Q: A tyrosine on a strand of Multimerin-2, from Mizuhopecten yessoensis, meets all three binding loops of this nanobody. What surrounds it?
Target: MNNGHDYHPSTGEFTCDVAGMYLFTLSANVSPGHEMLFCMKYNGHHWRYMAASGSGSHHQTASVSALYRMKHGDIMTVELTRNTDNTMATTTFEGVLLY
Starting nanobody: DVQLVESGGGLVQAGGSLRVSCAASGRTSLIAVMGWFRQAPGKEREFVAAILWPDGNTYYADSVKGRFTISRDSAKNTVYLQMNSLKPEDTAVYYCAAAFNFDTDYAGEPGQYSYWGQGTQVTVSS

Predicted structure:
Amino acid sequence: MNNGHDYHPSTGEFTCDVAGMYLFTLSANVSPGHEMLFCMKYNGHHWRYMAASGSGSHHQTASVSALYRMKHGDIMTVELTRNTDNTMATTTFEGVLLY
Amino acid sequence: DVQLVESGGGLVQAGGSLRVSCAASGRTSLIAVMGWFRQAPGKEREFVAAILWPDGNTYYADSVKGRFTISRDSAKNTVYLQMNSLKPEDTAVYYCAAAFNFDTDYAGEPGQYSYWGQGTQVTVSS
């Protein structure tokens, strides 16, 4: 889980031990004037995109939660997929087994 | 916001080819995906093809696989649909669509797309 840093390219990696249905949550707080496109990747495949923007005069938070069935050894990662100044966001990434 | 403008529609004989294009303008830096849907008279809008903007991965409806190719020009913020081996059942209004937030498992769902063009008519005569 990547918490509390100045923004950076997310490098969070989740490796599944217990197979099951997982809830993944990705959040980003982005500084004014910056735009970022994040993607959760399942075993290297682009799965879920989240746009995050701090346009105007405000920090803004974007978040996405999505369910994915994971098998033992599956990997979920987060990628910053657009070229922008990545030091202008704070991100968190978590996965929780539901069943 | 994003504005999408389609062009290149027209009349073509069965077996022929046509390329439609869609230019995006406005807030294009956050586009994750662009794609094409089509709607024939009296039918529901159906998915045709989509391309992920960052990596270029493509998705196709089964009915067009092997005949249609989606591609992009990132510098022009433009997506293309090359349609070969056209059949009368390909006759429809073709709509360009785009999204910032996108789940690739549901690429064929119109609800995944937030921005839509006005459509361009493609007519395939037998």
């Amino acid at each position: 889980m990547n918490n509390g840093h100045d923004y950076h390219p997310s490098t969070g990696e989740f490796t599944c031990d217990v197979a099951g249905m997982y809830l993944f949550t990705l959040s980003a707080n982005v500084s004014p004037g910056h735009e970022m496109l994040f993607c959760m990747k399942y075993n290297g495949h682009h799965w879920r995109y989240m746009a995050a923007s701090g346009s105007g005069s405000h920090h803004q938070t974007a978040s996405v939660s999505a369910l994915y069935r994971m098998k033992h050894g599956d990997i979920m990662t987060v990628e910053l997929t657009r070229n922008t100044d990545n030091t202008m966001a704070t991100t968190t990434f978590e996965g929780v087994l539901l069943y | 916001d994003v504005q999408l403008v389609e062009s290149g529609g027209g009349l073509v004989q069965a077996g022929g080819s046509l390329r439609v294009s869609c230019a995006a303008s406005g807030r294009t830096s956050l586009i994750a995906v662009m794609g094409w849907f089509r709607q024939a008279p009296g039918k529901e809008r159906e998915f045709v093809a989509a391309i992920l903007w960052p990596d270029g991965n493509t998705y196709y409806a089964d009915s067009v696989k092997g005949r249609f190719t989606i591609s992009r020009d990132s510098a022009k913020n433009t997506v293309y649909l090359q349609m070969n081996s056209l059949k009368p059942e390909d006759t429809a209004v073709y709509y360009c669509a785009a999204a910032f937030n996108f789940d690739t498992d549901y690429a064929g769902e119109p609800g995944q797309y937030s921005y839509w063009g006005q459509g361009t008519q493609v007519t395939v005569s037998s």

A: That is the target's Y49, in a stretch from H46 to A51 that the binder's CDR3 runs alongside. CDR2 reaches target H46 and T81, while CDR1 meets E35, L37 and R82. Numbering is sequential along each chain. All structures and binding effects here are computed estimates, untested by experiment.

Q: If we introduce I31W in the binder's CDR1, should we expect improvement?

A: No, expect a decline. I31 makes a backbone hydrogen bond to target R82, whereas tryptophan only grazes L37. Binder L30 gains contact with R82, but R27 loses its bond to target S53 and A32 leaves L37. The bulky ring may shift the loop.

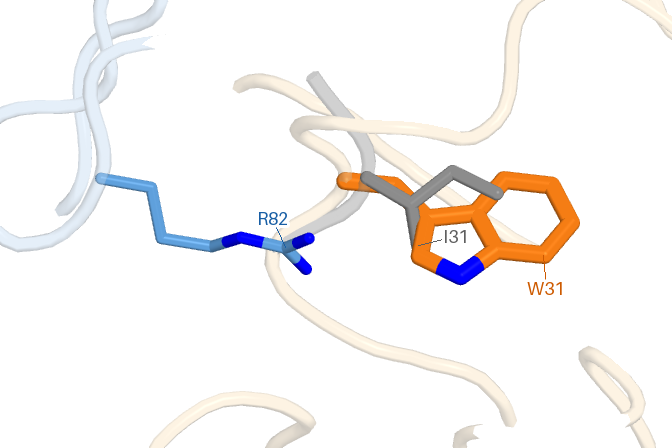
I31W near target R82, with the old side chain gray, the new one orange and target residues blue. In every panel, a dashed line is a polar contact in that particular model; a bond that most other predictions lack is treated as absent in the text.

Q: Does T104S, in CDR3, reduce predicted affinity?

A: Yes, sharply. T104 hydrogen-bonds to the backbone of target H46 and W47 and rests against W47. With serine, the binder cannot be placed reliably. The hydroxyl remains, so threonine's methyl group probably matters for packing or backbone shape.

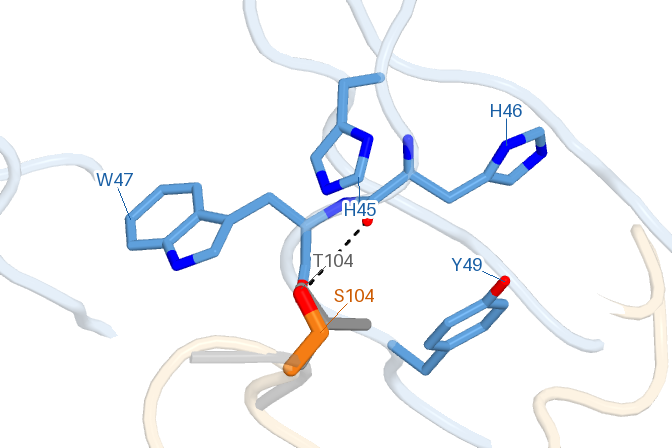
T104S beside target H46, W47 and Y49.

Q: Is the CDR1 variant S29R, I31G, A32L predicted to bind more tightly than the working design?

A: No, far more weakly, with no dependable arrangement. S29 hydrogen-bonds to target E35, both it and I31 make backbone bonds to R82, and A32 nestles against L37 and Y49. Crowding or a looser loop could be responsible, but the replacements cannot be separated.

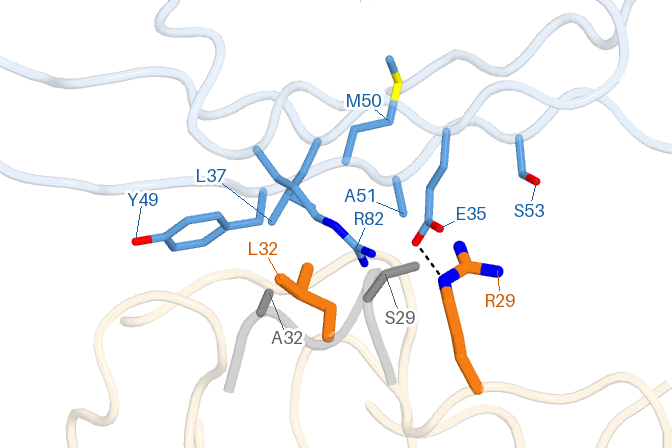
A32L and S29R among target E35, L37, Y49 and R82.

Q: Is predicted binding lost with F102R, in CDR3?

A: Yes, it falls steeply. F102 pairs its backbone with target Y49 and lies against that residue. Arginine leaves the pose uncertain, plausibly because a flexible, charged chain substitutes poorly for an aromatic ring.

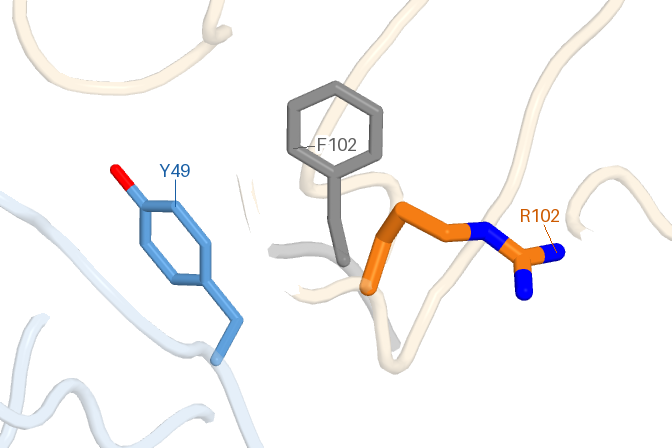
F102R next to target Y49.

Q: Is its neighbor N101E a predicted gain, loss or neutral?

A: A loss. N101 hydrogen-bonds to the backbone of target A51, and the variant has no reliable pose. Glutamate is longer and lacks asparagine's hydrogen-bond donor, so it may fit that backbone poorly.

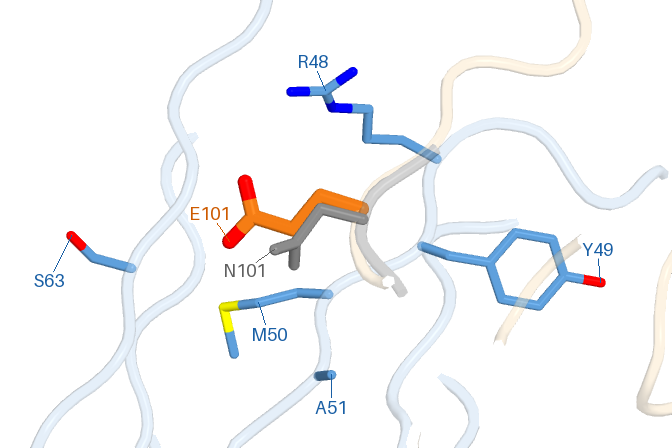
N101E near target Y49, M50 and A51.

Q: If we introduce T104L, should we expect improvement?

A: No, expect a large decline, with the binder's placement unresolved. Leucine is hydrophobic but has no hydroxyl to offer the backbone around target H46 and W47. Taken with serine, this suggests the position needs both threonine's polarity and its compact, branched shape.

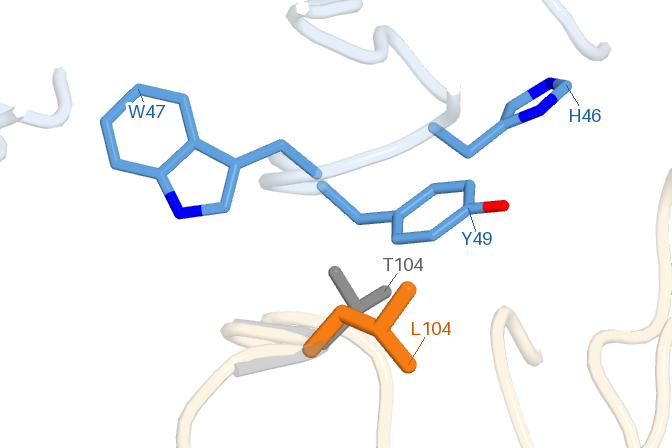
T104L beside target H46, W47 and Y49.

Q: Does combining F100W, F102Q and T104I reduce predicted affinity?

A: Yes, greatly, and no convincing complex emerges. These CDR3 residues normally lie against target A51, Y49 and W47, respectively. Removing both the ring at 102 and the hydroxyl at 104 fits the earlier declines, though no single replacement can be blamed.

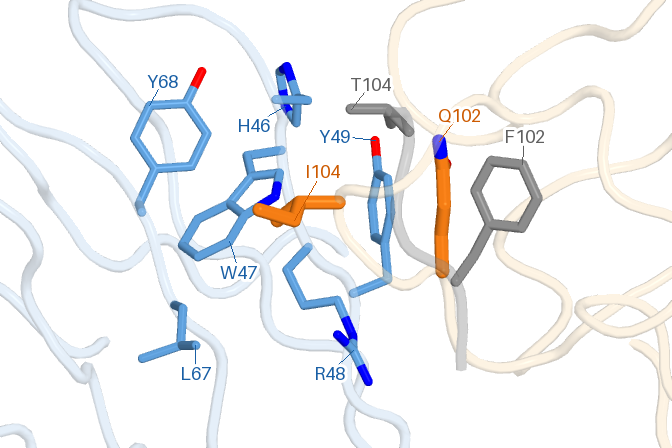
T104I and F102Q laid onto the earlier design's pose, near target H46, W47, R48 and Y49.

Q: Is Q112W, further along CDR3, predicted to bind more tightly than the working design?

A: Yes, more tightly. Glutamine has no lasting contact with the target, whereas tryptophan settles against R48. A broad aromatic face suits arginine's flat, positively charged end, which may explain the gain. W112 enters the working design.

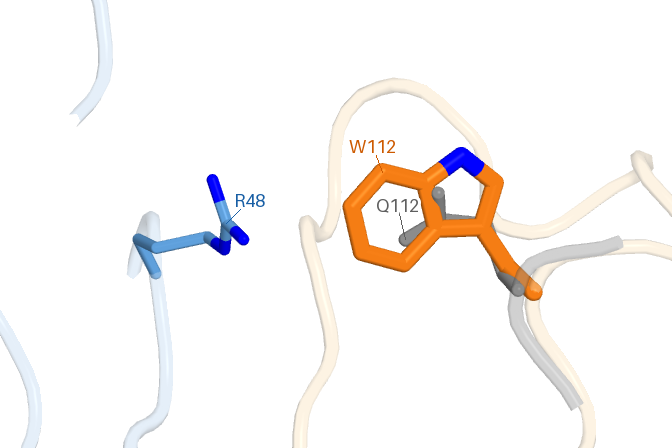
Q112W beside target R48.

Q: Is predicted binding lost with D55H, in CDR2?

A: No, it is gained. Aspartate touches and hydrogen-bonds to target H46. Histidine keeps that, adds a hydrogen bond to E79 and leans on Y49 and T81. It likely suits the acidic E79 better than another acid does. Binder T104 also gains contact with Y49, although I31 loses its bond to R82. H55 is carried forward.

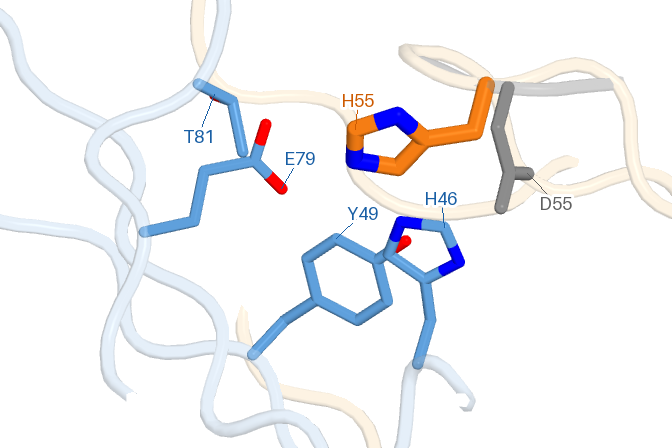
D55H among target H46, Y49, E79 and T81.

Q: How would you label D103W, in CDR3: predicted gain, loss or neutral?

A: Loss. D103 hydrogen-bonds to target W47 and sits against R48. Tryptophan keeps only the R48 contact. Binder H55 and T104 pick up target C39 and H46, respectively, but F102 no longer rests on Y49, nor W112 on R48. The new ring seems to displace useful neighbors.

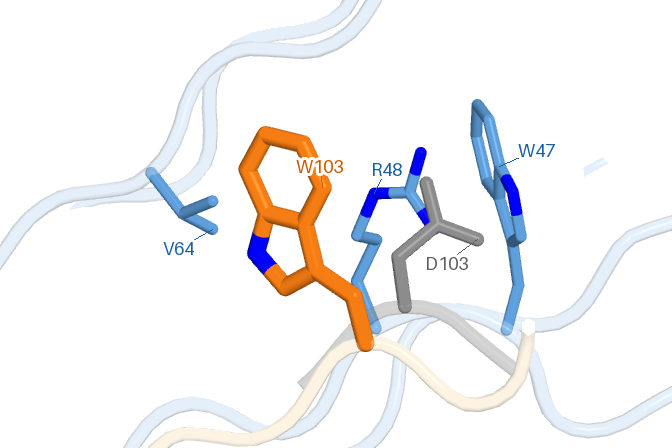
D103W near target W47, R48 and V64.

Q: If we introduce I31L, should we expect improvement?

A: No, expect no meaningful change. Both side chains merely brush target L37, so exchanging similar shapes probably matters little. The working design keeps I31.

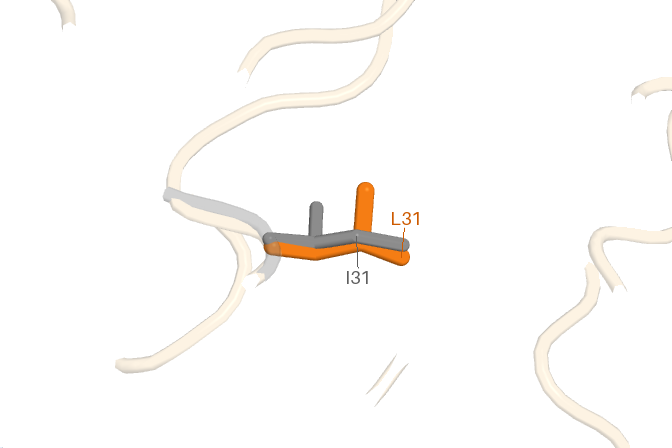
I31L, with no target residue close enough to be drawn.

Q: Does reverting with W112Q reduce predicted affinity?

A: Yes, affinity seems to decrease. The contact with target R48 disappears, and binder T104 slips off Y49. This supports the value of tryptophan even with H55 present, so W112 stays.

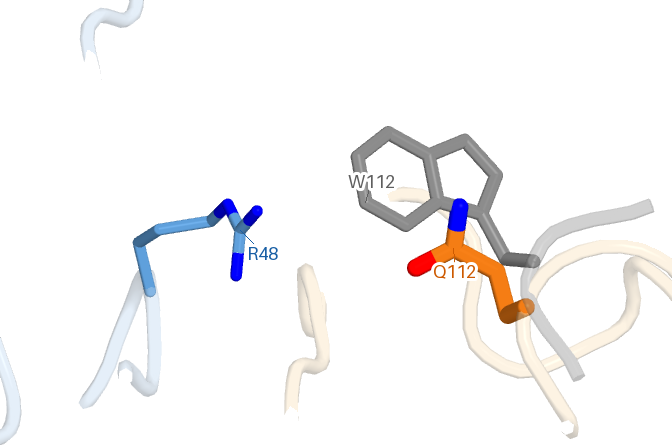
W112Q beside target R48.

Q: Is S29A, L30I, I31E predicted to bind more tightly than the working design?

A: No, much more weakly, and its position is uncertain. Alanine cannot make S29's hydrogen bond to target E35, isoleucine reshapes the side chain lying across E35, M36 and A51, and glutamate brings a charge near L37. Any of these could contribute.

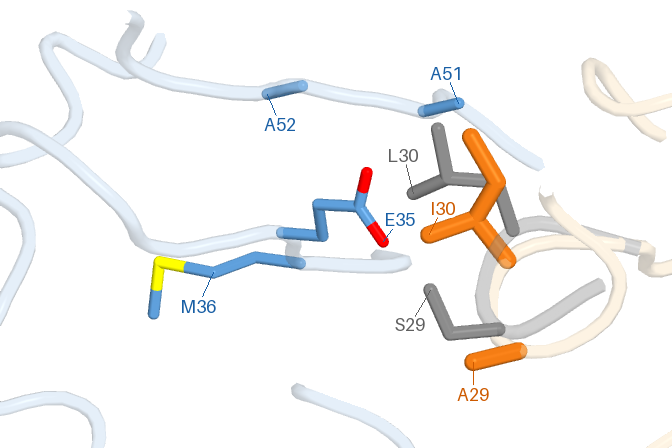
L30I and S29A laid onto the earlier design's pose, near target E35, M36, A51 and A52.

Q: Is predicted binding lost with L30N, L52R and H55T together?

A: Yes, it drops heavily, leaving no trustworthy pose. Polar or charged groups replace the leucines that cover target M36, A51 and Y49, and threonine is probably too short to span H46 and E79 as histidine does. Their individual shares are unknown.

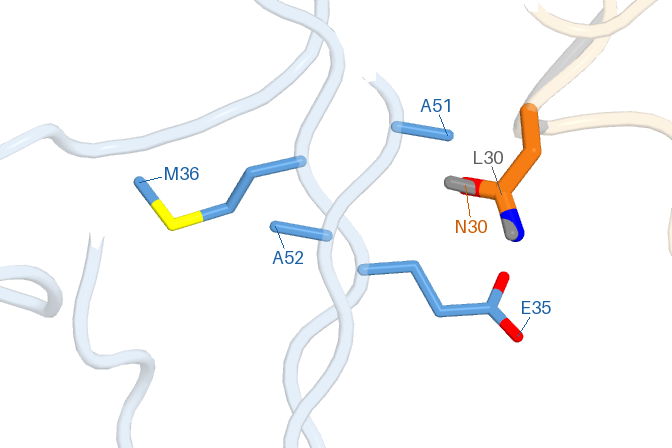
L30N laid onto the earlier design's pose, near target E35, M36, A51 and A52.

Q: Gain, loss or neutral: what is predicted for S29F, F100K and D105N?

A: Gain. F29 gives up serine's hydrogen bond to target E35 but spreads across E35, R82, N83 and T84, with a backbone bond to R82. K100 only skims L37, Y49 and A51, where phenylalanine rested on A51. Position 105 stays marginal to W47 and Y68. Binder L30 gains target L37, while P54 loses Y49. The broad F29 contact is a plausible cause, but no variant isolates it. All three are carried forward.

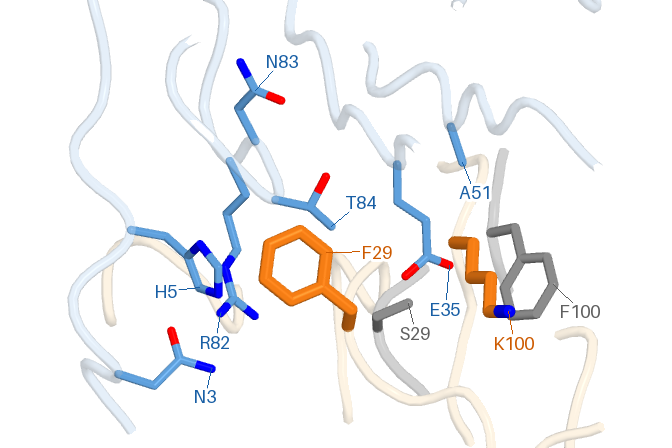
S29F and F100K near target E35, A51, R82, N83 and T84.

Q: If we introduce H55D, N105D and W112Q, should we expect improvement?

A: No, expect a decline. H55, which now hydrogen-bonds to target H46, Y49 and E79, becomes an aspartate holding only H46. Position 112 lets go of R48, and 105 remains peripheral. Binder P54 regains Y49 and D103 forms a salt bridge with R48, apparently without making up the difference. This agrees with the single replacements at 55 and 112, and the working design stands.

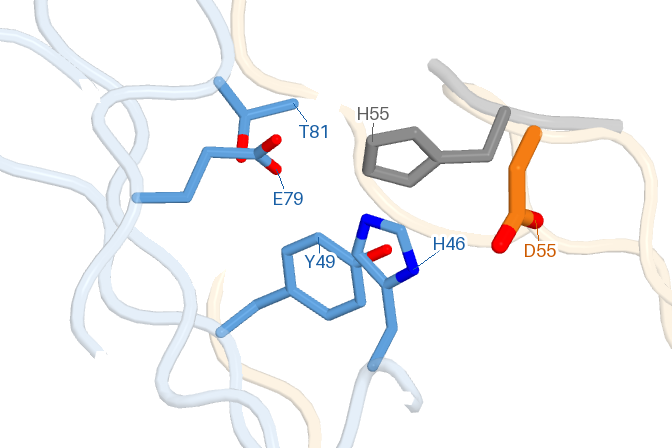
H55D among target H46, Y49, E79 and T81.

Q: Which design is best overall?

A: The one carrying S29F, D55H, F100K, D105N and Q112W. It is predicted to bind far better than the start, with a confidently modeled interface.
Final nanobody: DVQLVESGGGLVQAGGSLRVSCAASGRTFLIAVMGWFRQAPGKEREFVAAILWPHGNTYYADSVKGRFTISRDSAKNTVYLQMNSLKPEDTAVYYCAAAKNFDTNYAGEPGWYSYWGQGTQVTVSS

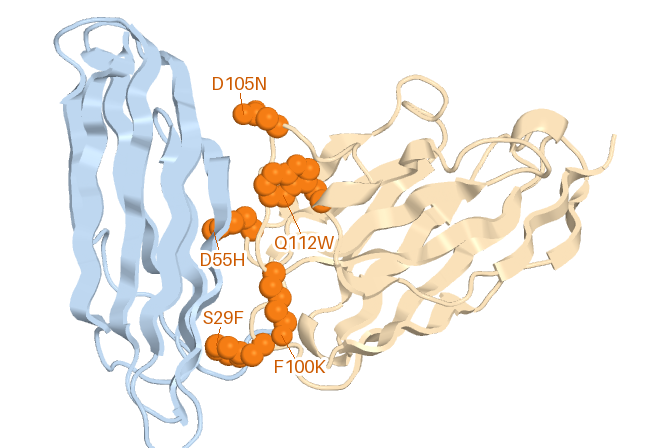
The final complex, target pale blue and binder pale orange, with side chains that differ from the start as orange spheres.

Q: What does this target want from a binder?

A: The predictions favor a CDR3 that follows the target's H46 to A51 strand, with asparagine at 101 for the A51 backbone, an aromatic ring at 102 against Y49, a small acid at 103 beside W47 and R48, and threonine at 104. Around that core, they favor tryptophan at 112 over target R48 and histidine at 55 between H46, Y49 and E79.

With less certainty, they favor phenylalanine at 29 across target E35 and R82 to T84, and keeping hydrophobic L30, A32 and L52, all tested only in combinations. Binder R27 retains its salt bridge to E35 but is never varied. The predictions argue against tryptophan at 31 or 103, glutamate at 101, arginine at 102, and serine or leucine at 104. Added bulk appears to help where it reaches more target surface while leaving the strand pairing and neighboring side chains largely in place.